# Shaping a minibinder for a YokE-like PH domain

The target is a bacterial YokE-like PH domain-containing protein. Its binding site spans strands, helices and loops, mixing exposed hydrophobic side chains with polar and charged ones.

Target sequence: MKTLEAIQAEIKALGDVDLFGTKKEVNCLPEIMKDSEHILYLTSGLMDGTTWLIVCTEERIILLDKGMFFGMKQTEMSLDKINSISYNKGLLLGSIEIWHGGARMIIENCTKESVKPFVDAVNNAIENRKTRSSEANVQKAVQNGSSTIDIADQLERLISMVEKGFLSQEEFETQKQKLLNS

Starting design, a helical minibinder of 72 residues: MDVFKLIREIKSLARQAYAIRKADKEEFKTKKAQLKKKLDELEVIRKERKANGEEDLEIIEDAEQQGKDIDQ

Predicted structure:
């Protein structure tokens, strides 16, 4: 489990984030987060009539509300199961919309400055997970002699990994040759 | 008056006021005034509960504190 000190240091490194009405929920994060998880971004918003802390990590979005009922309400959304995430900046307030497993969740009354960084952090985390999955699929395709249809998809993923700095140009050329020779 | 509904309104107003405090100072003042009115209503309920020998609810204390925090 992470310590509260480690959590607070991660939050401080993010700069001025919106924890209004959710500081009690932050104190619960040490028990919830894995040692290997980091806070990529976090903010607060209104959902179901109460204010929730929303946290993006490498694996999930964690939602916490320690408000009106005994105990804390906790839910989470695996990044692998998010269909889409978007934000809206209204005249005065921001909102975040998440489609997860065919269901829609809206977090309202966010600060306008927080909604883009939160959505960007989630999308970046999703892309990082896809890159890891693509590496596994490329390894299987190379071993099994994939069909031509898979080769085009795998090349696109390899290009993305080079662009993100996960592969060197030399490593890319090696994997490219393996795909083209299968 | 349903005290849970009033608390939801207070927390929503406090959230709204906080979120717009830098974007529109006149609307911030308006929402703070609305918040104060709701906090006064909550205080009436708190005093009635105390007079009836009922214990303070944590959710009432949380709502009052969040309303005070808007000025910080």
């Amino acid at each position: 489990m992470k310590t509260l000190e480690a959590i607070q240091a991660e939050i401080k490194a993010l700069g001025d984030v919106d924890l209004f009405g959710t500081k009690k929920e932050v104190n619960c994060l040490p028990e919830i987060m894995k040692d290997s998880e980091h806070i990529l971004y976090l903010t607060s918003g209104l959902m179901d009539g109460t204010t929730w802390l929303i946290v993006c990590t490498e694996e999930r979005i964690i939602l916490l509300d320690k408000g009106m009922f005994f105990g804390m309400k906790q839910t989470e959304m695996s990044l692998d199961k998010i269909n889409s995430i978007s934000y809206n900046k209204g005249l005065l307030l921001g909102s975040i919309e998440i489609w997860h497993g065919g269901a829609r969740m809206i977090i309202e009354n966010c600060t306008k400055e927080s909604v883009k960084p939160f959505v960007d952090a989630v999308n970046n985390a999703i892309e990082n997970r896809k890159t890891r999955s693509s590496e596994a699929n490329v390894q299987k395709a190379v071993q099994n002699g994939s069909s031509t249809i898979d080769i085009a998809d795998q090349l696109e993923r390899l290009i993305s990994m080079v662009e993100k700095g996960f592969l060197s140009q030399e490593e890319f050329e090696t994997q490219k040759q393996k795909l083209l020779n299968s | 008056m349903d005290v849970f509904k009033l608390i939801r309104e207070i927390k929503s107003l406090a959230r709204q006021a906080y979120a717009i405090r830098k974007a529109d100072k006149e609307e911030f003042k308006t929402k703070k005034a609305q918040l104060k009115k709701k906090l006064d209503e909550l205080e009436v309920i708190r005093k009635e509960r105390k007079a009836n020998g009922e214990e303070d609810l944590e959710i009432i204390e949380d709502a009052e504190q969040q309303g005070k925090d808007i000025d910080q």

All structures and changes in binding described here are computed predictions, and none has been measured.

At the start, the binder's first helix runs from the target's Met68, past Asp18, Phe20 and Thr111, to a loop carrying Leu92 and Leu93. The binder's third helix meets target Phe20, Lys24 and Met68. Each step mutates the best design so far and is compared with it. Mutations carry forward only when the prediction improves.

## Around target Lys24, Phe20 and Met68

Step 1. What happens with glutamate in place of Asp62, on the binder's third helix?

Result: Predicted binding is about the same. Both acids form a salt bridge with target Lys24, whose flexible side chain can probably accommodate either length.

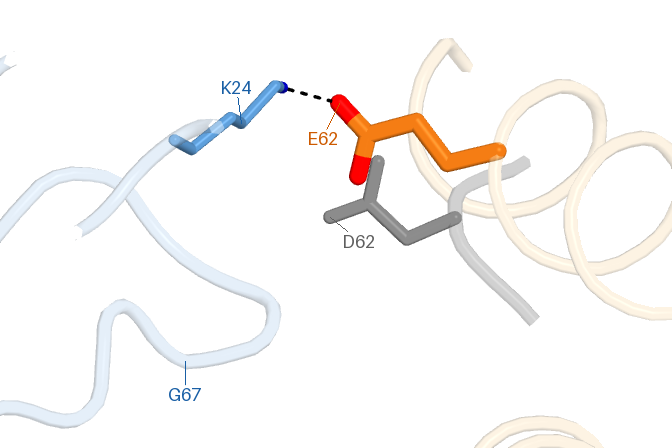
Glutamate in place of Asp62 near target Lys24 and Gly67, with the old side chain gray, the new one orange and target residues blue. Only one of the repeated predictions is pictured each time, with dashes for its possible hydrogen bonds; the discussion ignores those that don't recur across predictions.

Step 2. How does the binder fare with tryptophan in place of Tyr18 on its first helix and serine in place of Ile59 on its third?

Result: Predicted affinity holds steady. Tyr18 rests against target Asp18, Phe20 and Thr111. Tryptophan gives up Thr111 but stays on Phe20 and hydrogen-bonds to Asp18, while Ser59 still touches target Met68. Binder Arg8, Arg15 and Gln66 also gain contacts. One aromatic ring seems able to replace another, although the mutations could be offsetting each other.

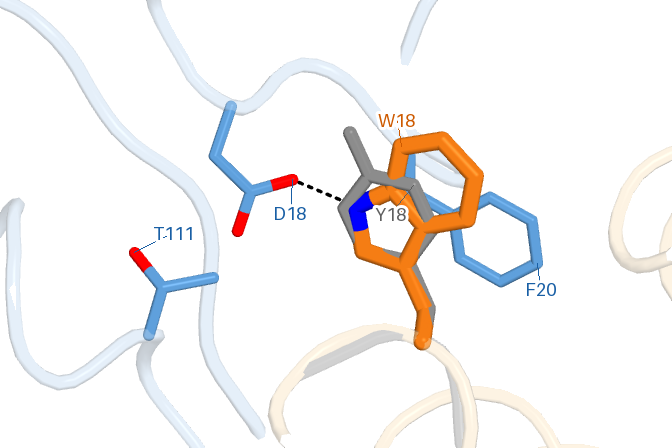
Tryptophan in place of Tyr18, with target Asp18, Phe20 and Thr111.

Step 3. What about methionine in place of Ile7 and tyrosine in place of Arg8, early in the first helix?

Result: The variant performs about equally in silico. Both original residues lie against target Met68. Met7 has no lasting contact, whereas Tyr8 meets target Leu46 and hydrogen-bonds to Glu108 and Asn109. The binder shifts, gaining contacts at its positions 11 and 12 and shedding some at 18 to 20, apparently an even trade.

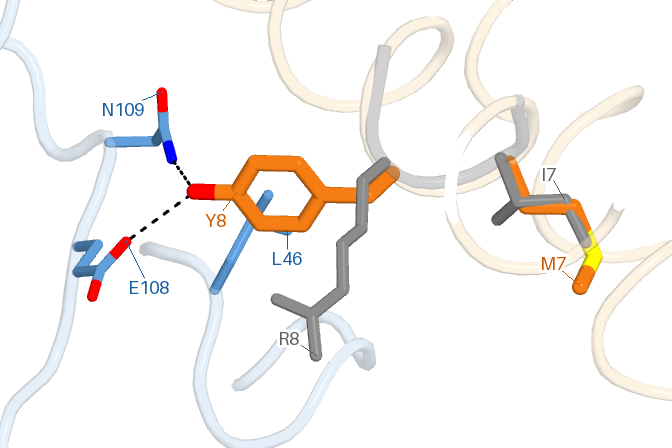
Tyrosine in place of Arg8 and methionine in place of Ile7 near target Leu46, Glu108 and Asn109, with the old binder laid onto the new pose.

## Facing target Leu92 and Leu93

Step 4. What follows from methionine in place of Ile20 on the first helix, with alanine in place of Asp69 on the third?

Result: Predicted binding is weaker. Ile20 had nestled against target Leu92 and Leu93, while Asp69 only grazed target Phe20. The variant cannot be placed reliably on the target, so there are no new contacts to show which mutation is responsible.

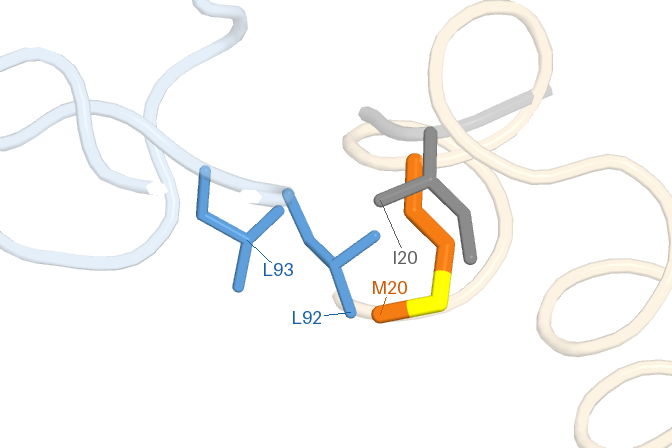
The site of methionine in place of Ile20, with target Leu92 and Leu93.

Step 5. Suppose methionine in place of Ile20 comes instead with leucine in place of Lys11, on the same helix?

Result: Predicted affinity falls sharply, and no dependable arrangement of the complex emerges. Lys11 only brushed target Met68, so its contacts do not explain the size of the drop. Met20 is common to this step and the previous one, but neither tests it alone.

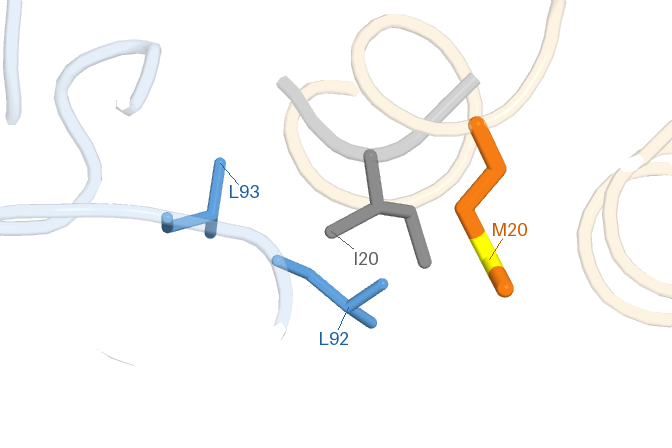
Target Leu92 and Leu93 at the site of methionine in place of Ile20.

Step 6. What is the effect of glutamine in place of Ala19 and valine in place of Ile20?

Result: The pair is predicted to impair binding, and the binder's position becomes uncertain. Ala19 sat against target Thr111, where glutamine may be too bulky, and valine offers the target's leucines less surface than isoleucine. Either could account for the loss. The starting design remains the best design so far.

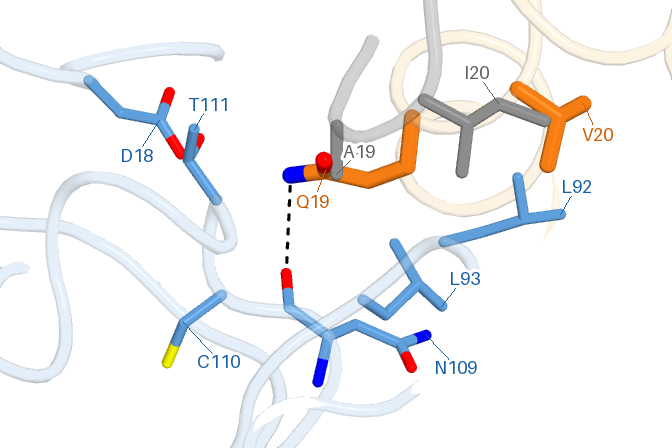
The sites of glutamine in place of Ala19 and valine in place of Ile20, with target Leu92, Leu93 and Thr111.

## Across the target's strands and neighboring loops

Step 7. How does methionine in place of Ser12, midway along the first helix, affect the design?

Result: Predicted binding is stronger. Serine made no consistent contact, but methionine reaches Leu46 on a target strand. The longer, nonpolar side chain probably covers hydrophobic surface that serine left unused. Met12 is carried forward.

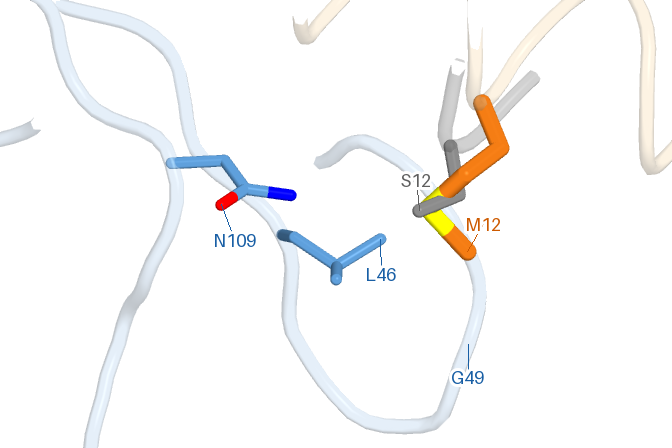
Methionine in place of Ser12, with target Leu46, Gly49 and Asn109.

Step 8. What does glutamine in place of Tyr18 do?

Result: The variant underperforms by a wide margin in silico and has no trustworthy bound structure. Glutamine can form hydrogen bonds, but it lacks the broad ring that lay against target Asp18, Phe20 and Thr111. Since tryptophan was tolerated, that flat surface is probably what matters.

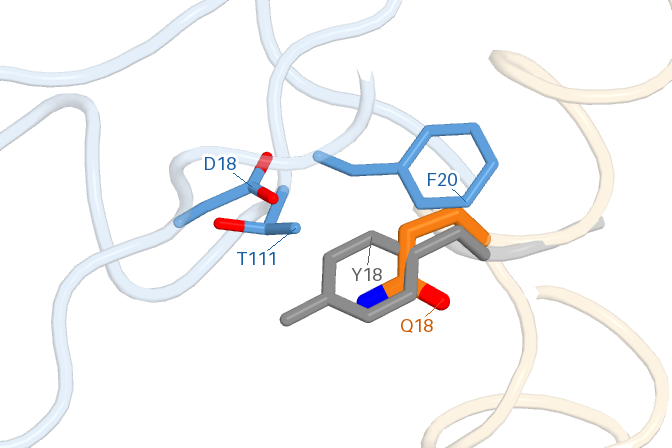
The site of glutamine in place of Tyr18, with target Asp18, Phe20 and Thr111.

Step 9. What comes of lysine in place of Arg15 on the first helix, plus threonine in place of Ile59?

Result: Predicted affinity falls. Arg15 forms a salt bridge with target Asp18, hydrogen-bonds to the backbone of Phe20 and Asn109, and leans on Ser44 and Thr51. Lysine keeps most of this and adds a hydrogen bond to Ser44, but loses the one to Phe20. Thr59 still meets target Met68, while binder Arg8 loses its hydrogen bond to the backbone of target Gly49. Arginine's forked tip may bridge the site better, though threonine could share the blame.

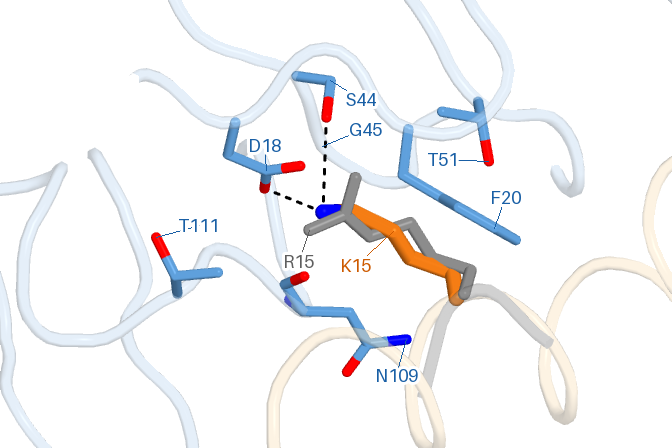
Lysine in place of Arg15, with target Asp18, Phe20, Ser44, Thr51 and Asn109.

Step 10. And methionine in place of Ile59, by itself?

Result: There is little change in predicted binding. Either hydrophobic side chain can lie against target Met68. Binder Glu27 gains contact with target Leu92, and Arg8 again loses its bond to target Gly49, which suggests that this bond is dispensable.

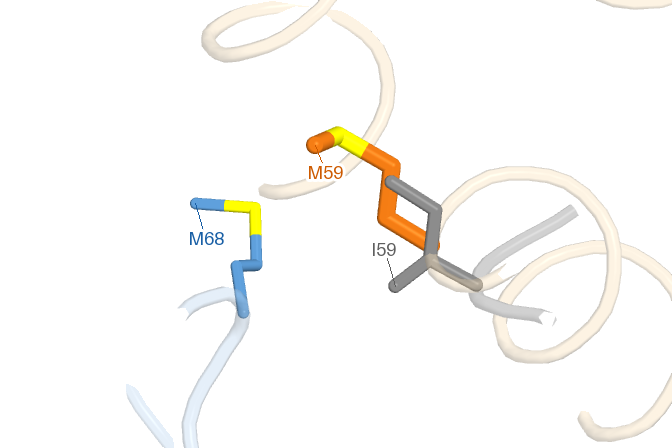
Methionine in place of Ile59, beside target Met68.

Step 11. How do histidine in place of Arg15 and valine in place of Ile59 perform?

Result: Predicted binding is much weaker, with no reliable placement of the binder. Histidine is shorter than arginine and mostly uncharged, so it is unlikely to preserve the salt bridge to target Asp18 and the backbone hydrogen bonds. Position 59 has accepted other residues, making histidine the likelier cause.

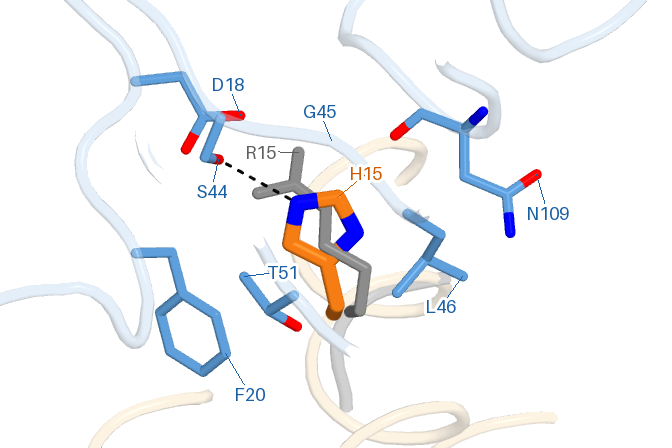
The site of histidine in place of Arg15, with target Asp18, Phe20, Ser44, Thr51 and Asn109.

## Where the binder's first and second helices meet

Step 12. What happens on the second helix with leucine in place of Glu27?

Result: This variant outperforms the best design so far in silico. Glutamate hardly reached target Leu92, whereas leucine settles against it, plausibly because a nonpolar side chain suits that surface better than a charge does. Binder Ala23 also meets Leu92 as binder Asp24 leaves it. Farther away, Arg15 adds a hydrogen bond to the backbone of target Ser44, and Ile59 touches target Phe69. Leu27 is kept along with Met12.

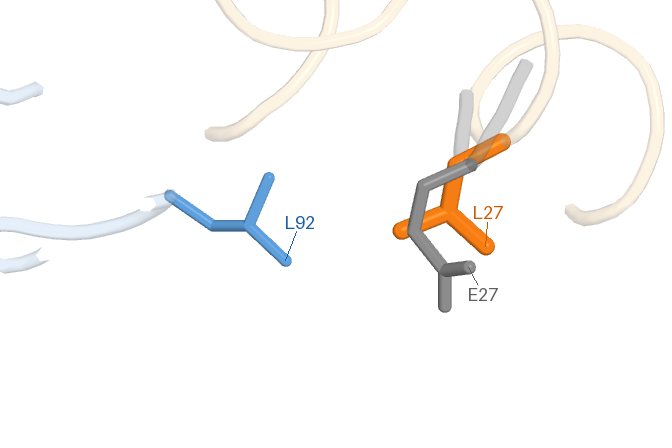
Leucine in place of Glu27, beside target Leu92.

Step 13. What if the binder has glutamate in place of Ala19?

Result: The mutation is predicted to impair binding severely, leaving the complex without a well-defined structure. Alanine's methyl group fitted against target Thr111. Glutamine also appeared here in a variant that underperformed, so space is probably tight, and a negative charge near target Asp18 may add to the cost.

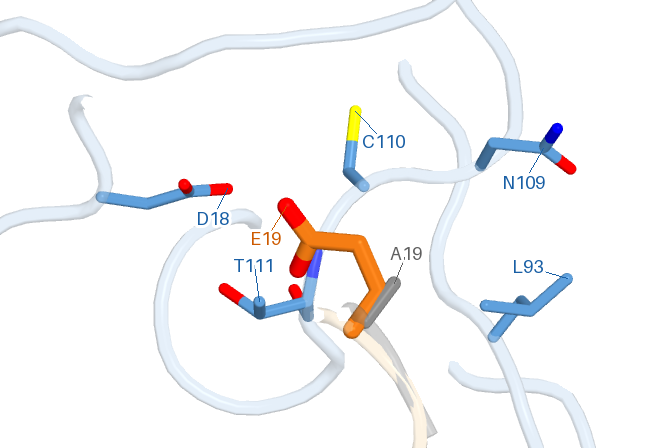
Glutamate in place of Ala19 near target Asp18, Leu93 and Thr111, with the variant laid onto the earlier design's pose.

Step 14. How does the design respond to phenylalanine in place of Gln16 and methionine in place of Ile20, both on the first helix?

Result: Predicted affinity rises. Gln16 only skimmed target Asn109, but Phe16 sits among target Leu93, Met161, Phe166 and Leu167, a hydrophobic cluster well suited to an aromatic ring. Met20 keeps target Leu92 and gives up Leu93. Binder Met12 gains target Phe166, while Ile59 leaves target Phe69. The contacts point to phenylalanine, but its contribution cannot be separated from methionine's. Both mutations are carried forward.

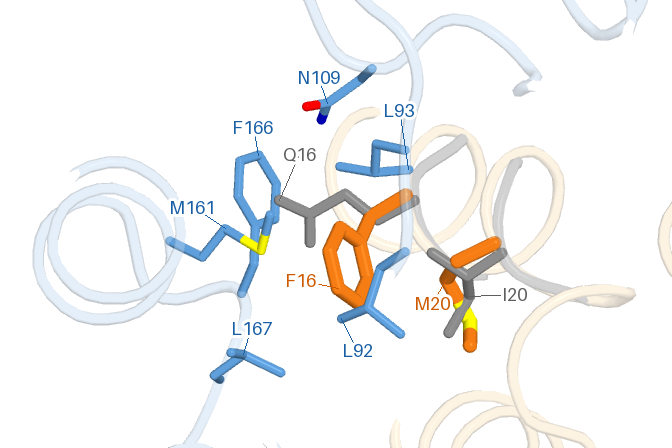
Phenylalanine in place of Gln16 and methionine in place of Ile20 near target Leu92, Leu93, Met161, Phe166 and Leu167, with the old binder laid onto the new pose.

## The center of the interface

Step 15. What results from glutamine in place of Phe16, combined with phenylalanine in place of Tyr18?

Result: The combination underperforms in silico. Of the target's hydrophobic cluster, Gln16 touches only Phe166. Phe18 stays against target Phe20 and Thr111 but, lacking tyrosine's hydroxyl, no longer meets Asp18. Either loss could matter, and a new contact between Met12 and target Gly49 does not appear to compensate.

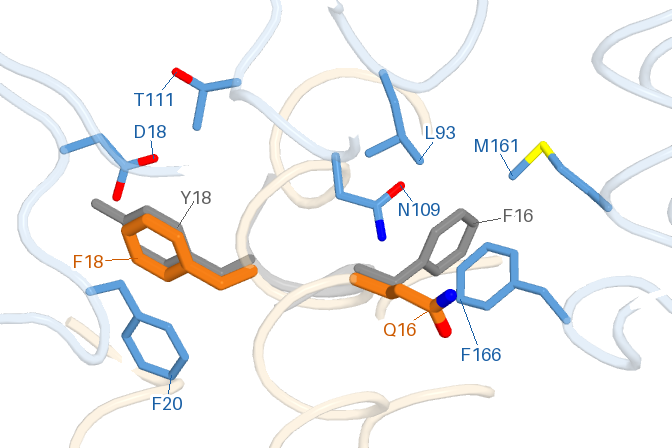
Glutamine in place of Phe16 and phenylalanine in place of Tyr18, with target Asp18, Phe20, Leu93, Thr111, Met161 and Phe166.

Step 16. What about leucine in place of Arg15 and leucine in place of Tyr18?

Result: Predicted affinity falls steeply, and the binder can no longer be positioned with confidence. Leucine can supply neither arginine's salt bridge and hydrogen bonds nor tyrosine's flat ring. Hydrophobicity alone seems insufficient around target Asp18 and Phe20.

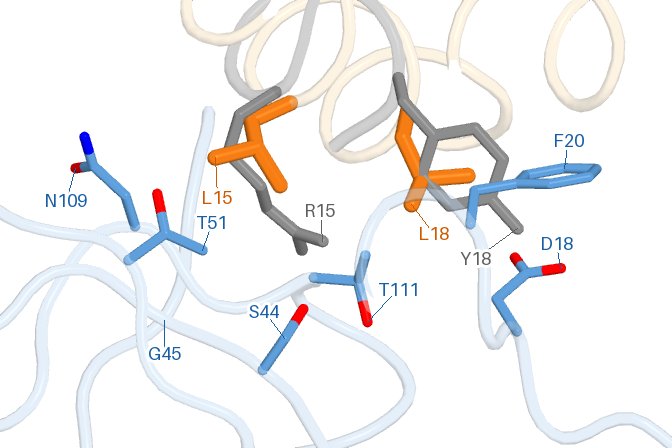
The sites of leucine in place of Arg15 and of Tyr18, with target Asp18, Phe20, Ser44, Asn109 and Thr111.

## The whole interface

The best design overall comes from step 14 and carries Met12, Phe16, Met20 and Leu27. Its predicted binding is far stronger than that of the starting design, and its interface is modelled with confidence.

Final sequence: MDVFKLIREIKMLARFAYAMRKADKELFKTKKAQLKKKLDELEVIRKERKANGEEDLEIIEDAEQQGKDIDQ

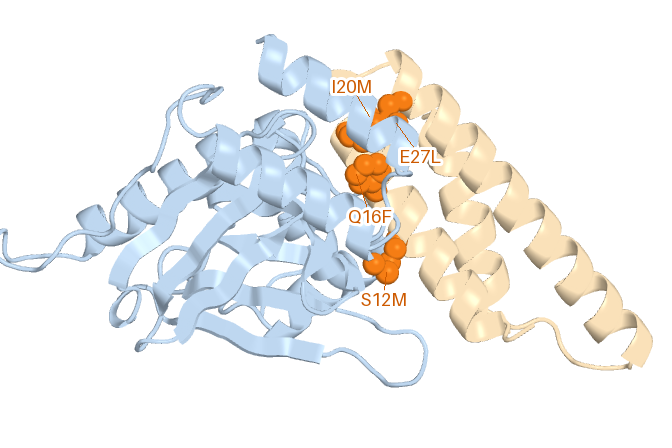
The final complex, with the target pale blue, the binder pale orange and the side chains that differ from the start as orange spheres.

The predictions favor a binder whose first helix carries the core of the interface. They favor arginine at position 15, to pair with target Asp18 and hydrogen-bond to the nearby backbone, and an aromatic ring at 18 against target Phe20, with tyrosine the best supported. At 19 they favor a small alanine beside target Thr111.

Around this core, they favor hydrophobic side chains that reach the target's nonpolar patches. Methionine at 12, toward target Leu46 or Phe166, and leucine at 27, against target Leu92, each improve predicted binding on their own. Phenylalanine at 16 and methionine at 20 are supported as a pair, as Met20 also appears in variants that underperform. The third helix looks more permissive, accepting either acid at 62 and isoleucine or methionine at 59.

The changes to avoid, by these predictions, are a large polar or acidic side chain at binder position 19, loss of the ring at 18, and, on the evidence of paired mutations, replacement of Arg15, even by lysine.